Engineer: The target is a HEPN domain-containing protein from Bacillota, with this sequence: MEEKQGMVETEKQVDALLAEADRFLTTAEQTQDPTGVYENCRAAVGNLLLAYLLARGEVESPSADCTIKQLWAICIARDSEVLLLAENIGLFLDEAGSVATAEEAETILDAANEIWDFIFDSFPE

The starting nanobody, numbered sequentially along its chain, is: QVQLVESGGGLVQAGGSLRLSCAASGSISSISFTGWYRQAPGKQRDFLAVIFDDGSTLYADSVKGRFTISRDNAKNTAYLQMNSLKVEDTAVYYCAAYDWSGLSPLYWGQGTQVTVSS

Co-folded model of the target and the binder:
């Protein structure tokens, strides 16, 4: 009973993280503010990495305070294919990072969308 | 550009301890983290522990309380102290260093075997 309930709860958590990431990316695509683009993309990437790890049983229930840097350190252990994302992930590793120009915001949004595509396609359906 | 060499592996009885070392050489000015990972035969590589450039650490639940990662910056060496070893800890242990400024190379050591006998 608890194992089946735990599996259903994990699937709900993964789905919620993916839905939240989708909302953040949609917001980033609609905002004109480069800071807003960065903040939304960073939030999306954090949710994507956490969803990826939860679905694979690599993360003990969501660690509420895990940074992208921490989540990435776990990801590279399991799947060498995630290294294709290394350049894109690198744009989000600094918690104090910021974006000032529309050109920087476009680069950030492109990187976040590529991470989304990879992670979303990694789920079985 | 960066070379990592693990040492300290070997055969140990369950309940025993080992200390692994990961010595880094080369150009290491931008390393974001150094981590320990392991791979048992026929299994995927598992995350164990990581220490970041700011000194913070993160551990997998399976080793929390038993393993401790540390770093000696003067020697460019990271350590994994492994206590209360179990047979299921048997694996090849790898260290890795990640350089976010370079992004392309994730540097891996060649691995050191740890075998825990009952």
């Amino acid at each position: 009973m608890e194992e089946k309930q735990g599996m259903v709860e994990t699937e709900k958590q993964v789905d919620a993280l993916l839905a939240e990431a989708d909302r953040f990316l949609t917001t980033a695509e609609q905002t004109q503010d480069p800071t807003g683009v960065y903040e939304n993309c960073r939030a999306a990437v954090g949710n994507l990495l956490l969803a990826y790890l939860l679905a694979r049983g690599e993360v003990e229930s969501p660690s509420a305070d895990c940074t992208i840097k921490q989540l990435w350190a776990i990801c590279i252990a399991r799947d060498s294919e995630v290294l294709l994302l290394a350049e894109n992930i690198g744009l989000f590793l600094d918690e104090a990072g910021s974006v000032a120009t529309a050109e920087e915001a476009e680069t950030i949004l492109d990187a976040a969308n590529e991470i989304w595509d990879f992670i979303f396609d990694s789920f079985p359906e | 550009q960066v070379q990592l060499v693990e040492s300290g592996g070997g055969l140990v009885q369950a309940g025993g301890s080992l200390r692994l070392s990961c010595a880094a050489s080369g150009s290491i000015s931008s390393i974001s983290f150094t981590g320990w990972y392991r791979q048992a035969p026929g299994k995927q590589r598992d995350f164990l522990a990581v220490i970041f450039d700011d000194g913070s650490t993160l551990y997998a639940d399976s080793v929390k309380g038993r393993f401790t990662i540390s770093r000696d910056n003067a020697k460019n060496t990271a350590y994994l102290q492994m206590n209360s070893l179990k047979v299921e800890d048997t694996a090849v242990y790898y260290c890795a260093a990640y350089d976010w400024s370079g992004l392309s190379p994730l540097y891996w050591g060649q691995g050191t075997q740890v075998t825990v006998s009952s």

Analyst: All structures and effects here are computational, so a prediction, not an assay, decides each outcome.

Engineer: The nanobody's V50, in CDR2, packs on target A73. Does V50I improve binding, or is it a liability?

Analyst: It's a predicted liability. Isoleucine still meets A73 but finds no new partner, so its extra methyl may crowd a snug fit. The starting design remains our reference.

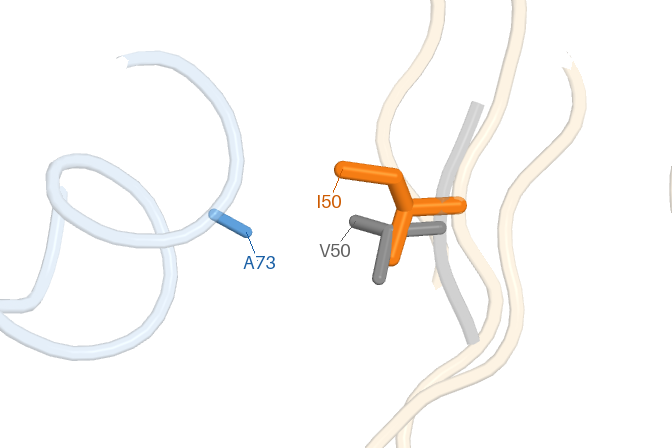
V50I beside target A73, with the old side chain gray, the new one orange and target residues blue. Dashes in these pictures mark polar contacts in a single prediction; a bond that most other predictions lack is treated as absent in the text.

Engineer: T57 in CDR2 has no lasting target contact. Would T57I help or hurt?

Analyst: Neither, really, in the prediction. Isoleucine makes no lasting contact either, and we keep threonine.

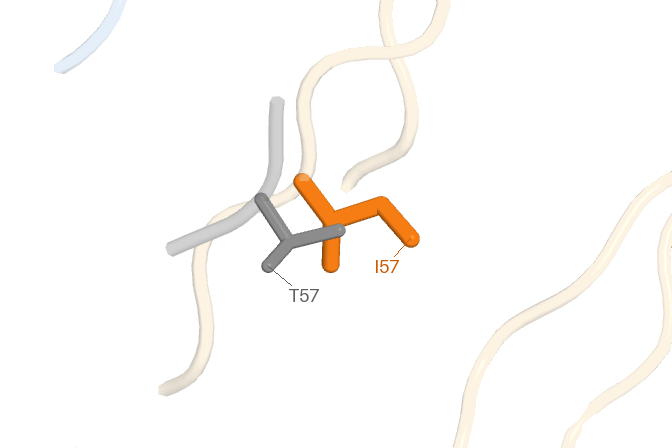
T57I, with no target residue near enough to draw.

Engineer: F33 in CDR1 rests on target W72, A73 and I76, and L106 in CDR3 on I76 and L83. Is F33D with L106Y deleterious?

Analyst: Yes, severely, as modelled. The complex cannot be placed reliably. Aspartate may suit that hydrophobic patch poorly, or tyrosine may be too bulky.

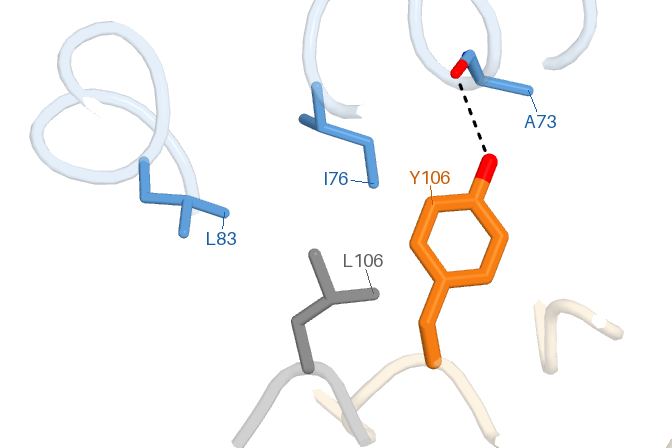
L106Y with target A73, I76 and L83.

Engineer: At those same positions, is it true that F33W with L106E would leave binding unaffected?

Analyst: No, predicted binding drops sharply, with no dependable arrangement. A larger ring or a charge against hydrophobic residues could each be responsible.

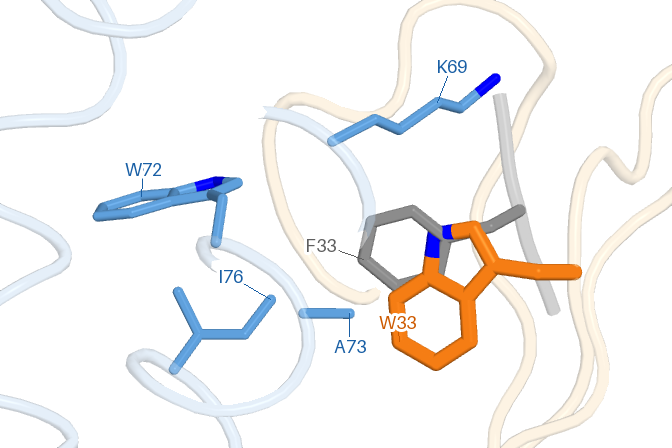
F33W with target K69, W72, A73 and I76.

Engineer: F52 in CDR2 packs on target K69 and Q70, while Y98 in CDR3 hydrogen-bonds to W72 and packs on it and L93. Do F52Y, T57I and Y98P together improve binding, or are they a liability?

Analyst: A major predicted liability, leaving the docking uncertain. T57I alone is neutral, which points toward the other two. Proline removes Y98's ring and hydroxyl, but F52Y may contribute.

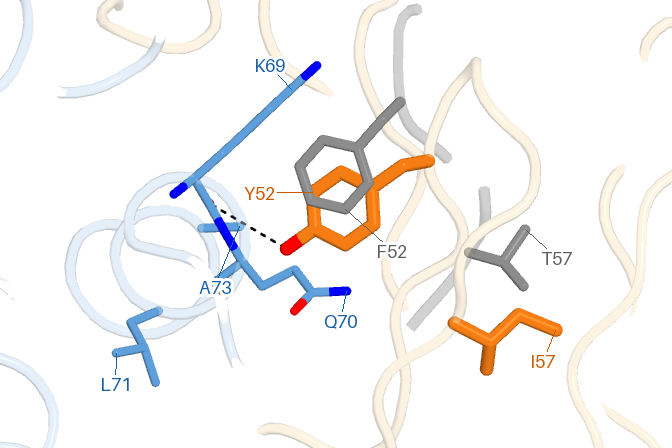
F52Y and T57I with target K69, Q70, L71 and A73.

Engineer: W100 in CDR3 only grazes target G90 and L93. Would W100S help or hurt, combined with T57I and with L106S opposite I76 and L83?

Analyst: Hurt badly, by prediction, and no trustworthy complex emerges. Two serines may strip too much hydrophobic surface from CDR3, though their effects aren't separated.

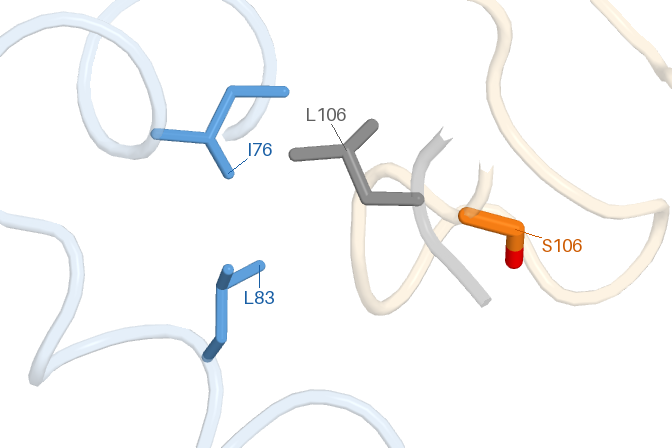
L106S laid onto the reference pose, with target I76 and L83.

Engineer: Near W100 in CDR3, L103 brushes target E87 and S104 has no stable contact. Is the mutant W100L, L103G, S104G deleterious?

Analyst: No, it is predicted to be advantageous and becomes the reference. L100 packs on target L93, G103 skims A86, E87 and G90, and G104 stays clear. Framework R45 gains a hydrogen bond to the target's A77 backbone. A slimmer, more flexible loop may settle better, but no single mutation can take the credit.

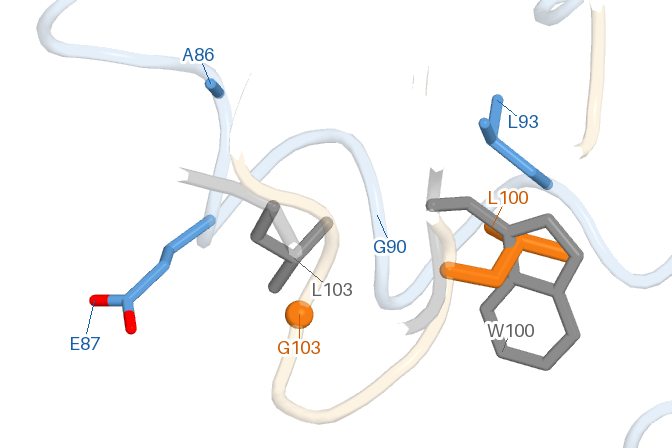
W100L and L103G with target A86, E87, G90 and L93.

Engineer: S32 in CDR1 lightly touches target K69 and L93. Y98 now packs on W72 and L93 and hydrogen-bonds to the A86 and G90 backbone. Would S32D, Y98E and G104Q leave binding unaffected?

Analyst: No, modelled binding drops, so the reference stands. D32 packs and forms a salt bridge with target K69, and Q104 brushes A86 and E87. E98 makes only a hydrogen bond to W72, so losing the aromatic packing may outweigh those gains.

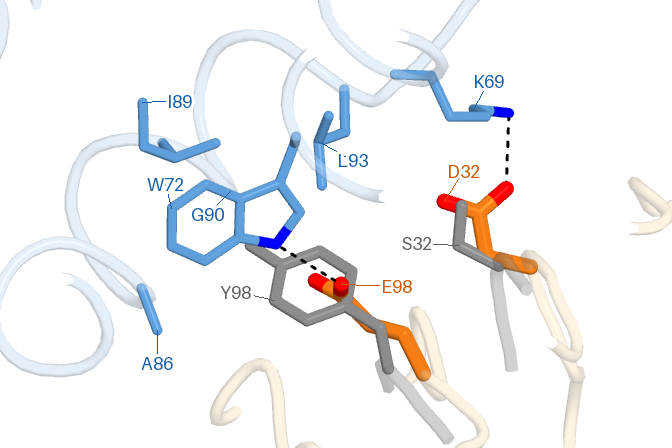
Y98E and S32D with target K69, W72, A86, I89, G90 and L93.

Engineer: Does L106W alone, replacing the leucine on target I76 and L83, improve binding, or is it a liability?

Analyst: It's a large liability in the prediction. Tryptophan keeps I76 but loses L83. The nanobody's F33 also loses W72, and R45 its bond to A77, suggesting that bulk here pries the surfaces apart.

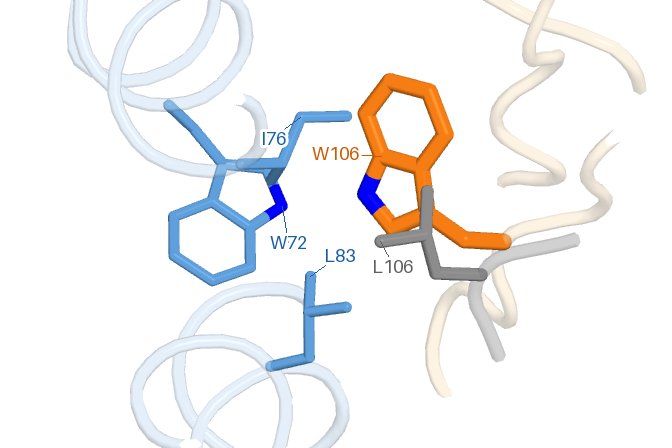
L106W with target W72, I76 and L83.

Engineer: Would F33I alone help or hurt, where phenylalanine covers target W72, A73 and I76?

Analyst: It's expected to hurt greatly, and the placement becomes unreliable. Isoleucine is hydrophobic too, so the flat ring's shape probably matters.

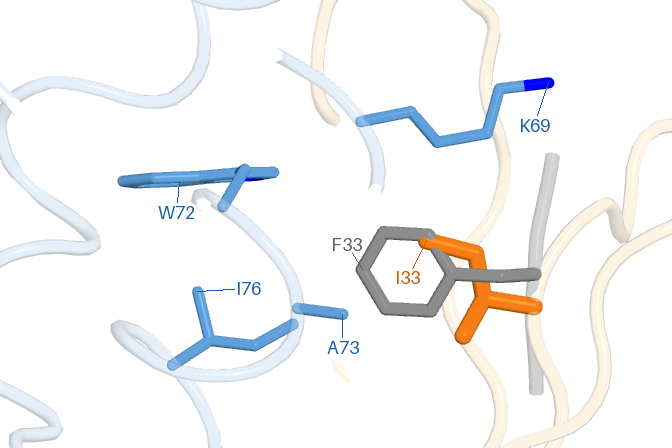
F33I with target K69, W72, A73 and I76.

Engineer: L58 in CDR2 lies against target Q70 and I74. Is L58Y deleterious?

Analyst: Yes, strongly so in the model, which settles on no convincing complex. A long, rigid ring may not fit where leucine does.

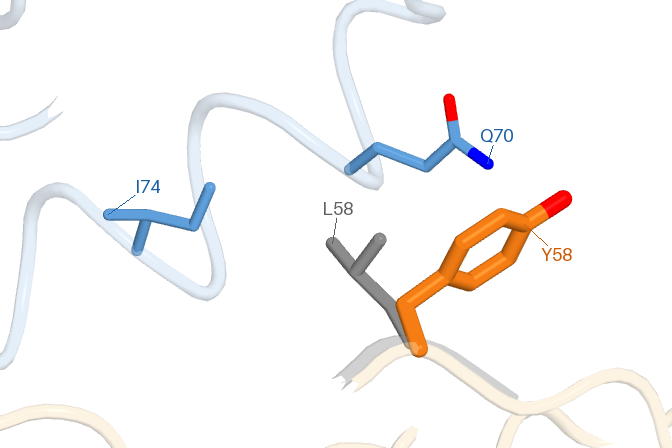
L58Y laid onto the reference pose, with target Q70 and I74.

Engineer: Take S32G near target K69, Y98R at the tyrosine on W72 and L93, and G103A at the glycine skimming A86, E87 and G90. Is binding unaffected?

Analyst: No, computed binding falls steeply, without a credible docking. Losing Y98's ring is again a suspect, although the other mutations could matter.

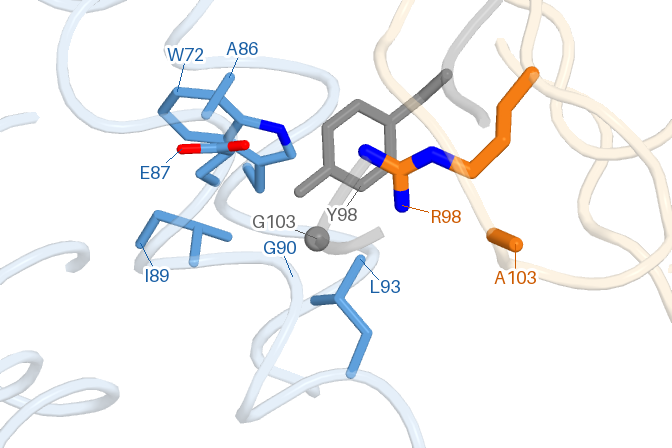
Y98R and G103A laid onto the reference pose, with target W72, A86, E87, I89, G90 and L93.

Engineer: P105 in CDR3 holds no steady contact, while L106 sits on target I76 and L83. Does P105K with L106A improve binding, or is it a liability?

Analyst: It improves predicted binding, and this becomes the reference. K105 has no steady partner and A106 just grazes I76. The gains lie elsewhere: S32 hydrogen-bonds to target K69, F33 packs on K69, and framework Q44 hydrogen-bonds to target E81. Less bulk or a freer backbone may let the nanobody reseat, but the local contacts don't explain it.

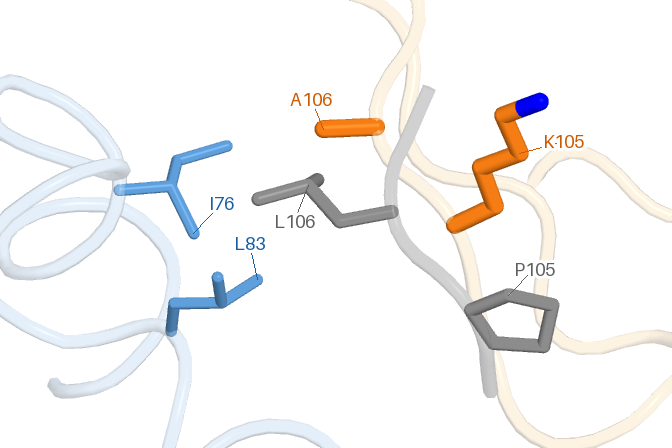
L106A and P105K with target I76 and L83.

Engineer: With S32 now hydrogen-bonded to target K69, would S32D alone help or hurt?

Analyst: Neither, really, as predicted, so serine stays. Aspartate packs on K69 and forms a salt bridge, while the nanobody's Y98 loses its packing on L93. These changes may cancel.

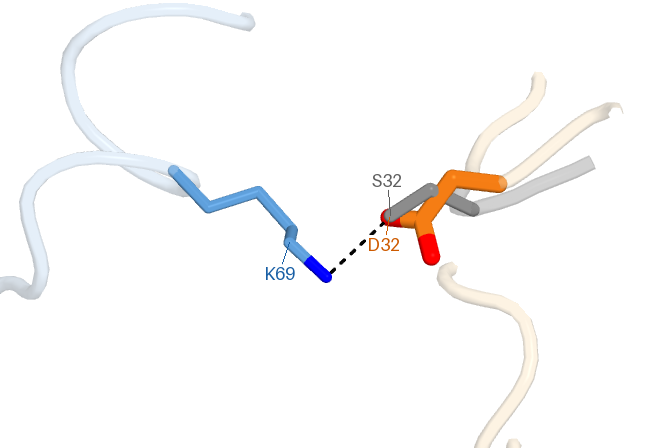
S32D with target K69.

Engineer: F33 now covers target K69, W72, A73 and I76. Y98 hydrogen-bonds to W72 and packs on it, I76 and L93, and A106 grazes I76. Is F33L, Y98P, A106S deleterious?

Analyst: Yes, heavily, in the prediction, with no reliable binding geometry. Removing both rings from W72 is a plausible cause, though serine's share is unknown.

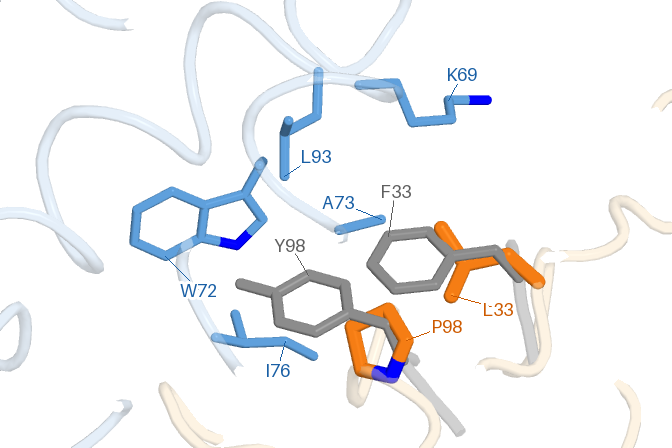
F33L and Y98P laid onto the reference pose, with target K69, W72, A73, I76 and L93.

Engineer: Is it true that S32L, giving up serine's hydrogen bond to target K69, would leave binding unaffected?

Analyst: No, predicted binding rises, and we keep it. Leucine packs on target K69 and L93, probably using lysine's hydrocarbon stem. The nanobody's D54 gains a salt bridge to K69, G103 a backbone-to-backbone hydrogen bond with E87, and A106 packing on L83. These apparently outweigh losing F33's packing on K69, R45's packing on A77 and Q44's bond to E81.

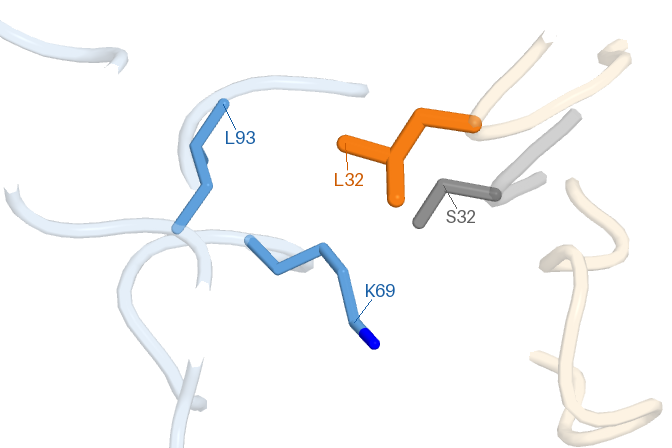
S32L with target K69 and L93.

Engineer: Which design is best overall?

Analyst: That one, carrying S32L, W100L, L103G, S104G, P105K and L106A. It is predicted to bind far better than the start, with a confidently modelled interface. Its sequence is: QVQLVESGGGLVQAGGSLRLSCAASGSISSILFTGWYRQAPGKQRDFLAVIFDDGSTLYADSVKGRFTISRDNAKNTAYLQMNSLKVEDTAVYYCAAYDLSGGGKAYWGQGTQVTVSS

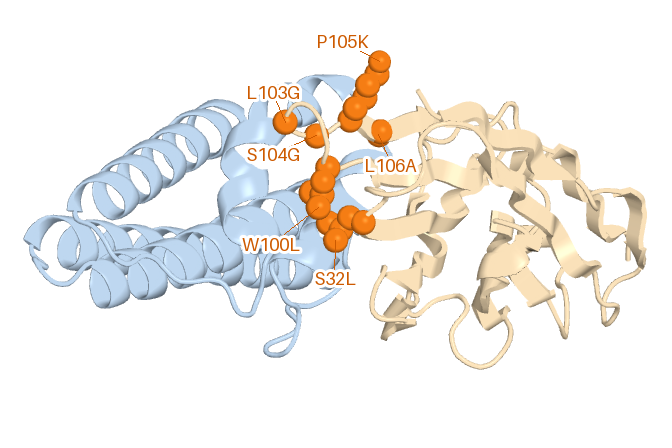
The final complex, target pale blue and nanobody pale orange, with side chains that differ from the start as orange spheres.

Engineer: What does this target want from a binder?

Analyst: The predictions favor close hydrophobic packing on its helical face around W72, A73, I74 and I76. On the nanobody, that means phenylalanine at 33, tyrosine at 98, valine at 50 and leucine at 58, although Y98 is only ever changed alongside other residues. F52 and framework Y37, F47 and W108 extend that surface.

Leucine at 32, reaching target K69 and L93, is favored over serine or aspartate. Salt bridges flank the patch, from the nanobody's D54 to K69 and D46 to R78, while Y37 and R45 hydrogen-bond to the target backbone. CDR3 fares better with leucine at 100, glycines at 103 and 104, and lysine and alanine at 105 and 106, though these are supported only as groups.

The predictions disfavor enlarging positions 50, 58 or 106, removing the rings at 33 or 98, and counting on a new salt bridge to make up for lost packing.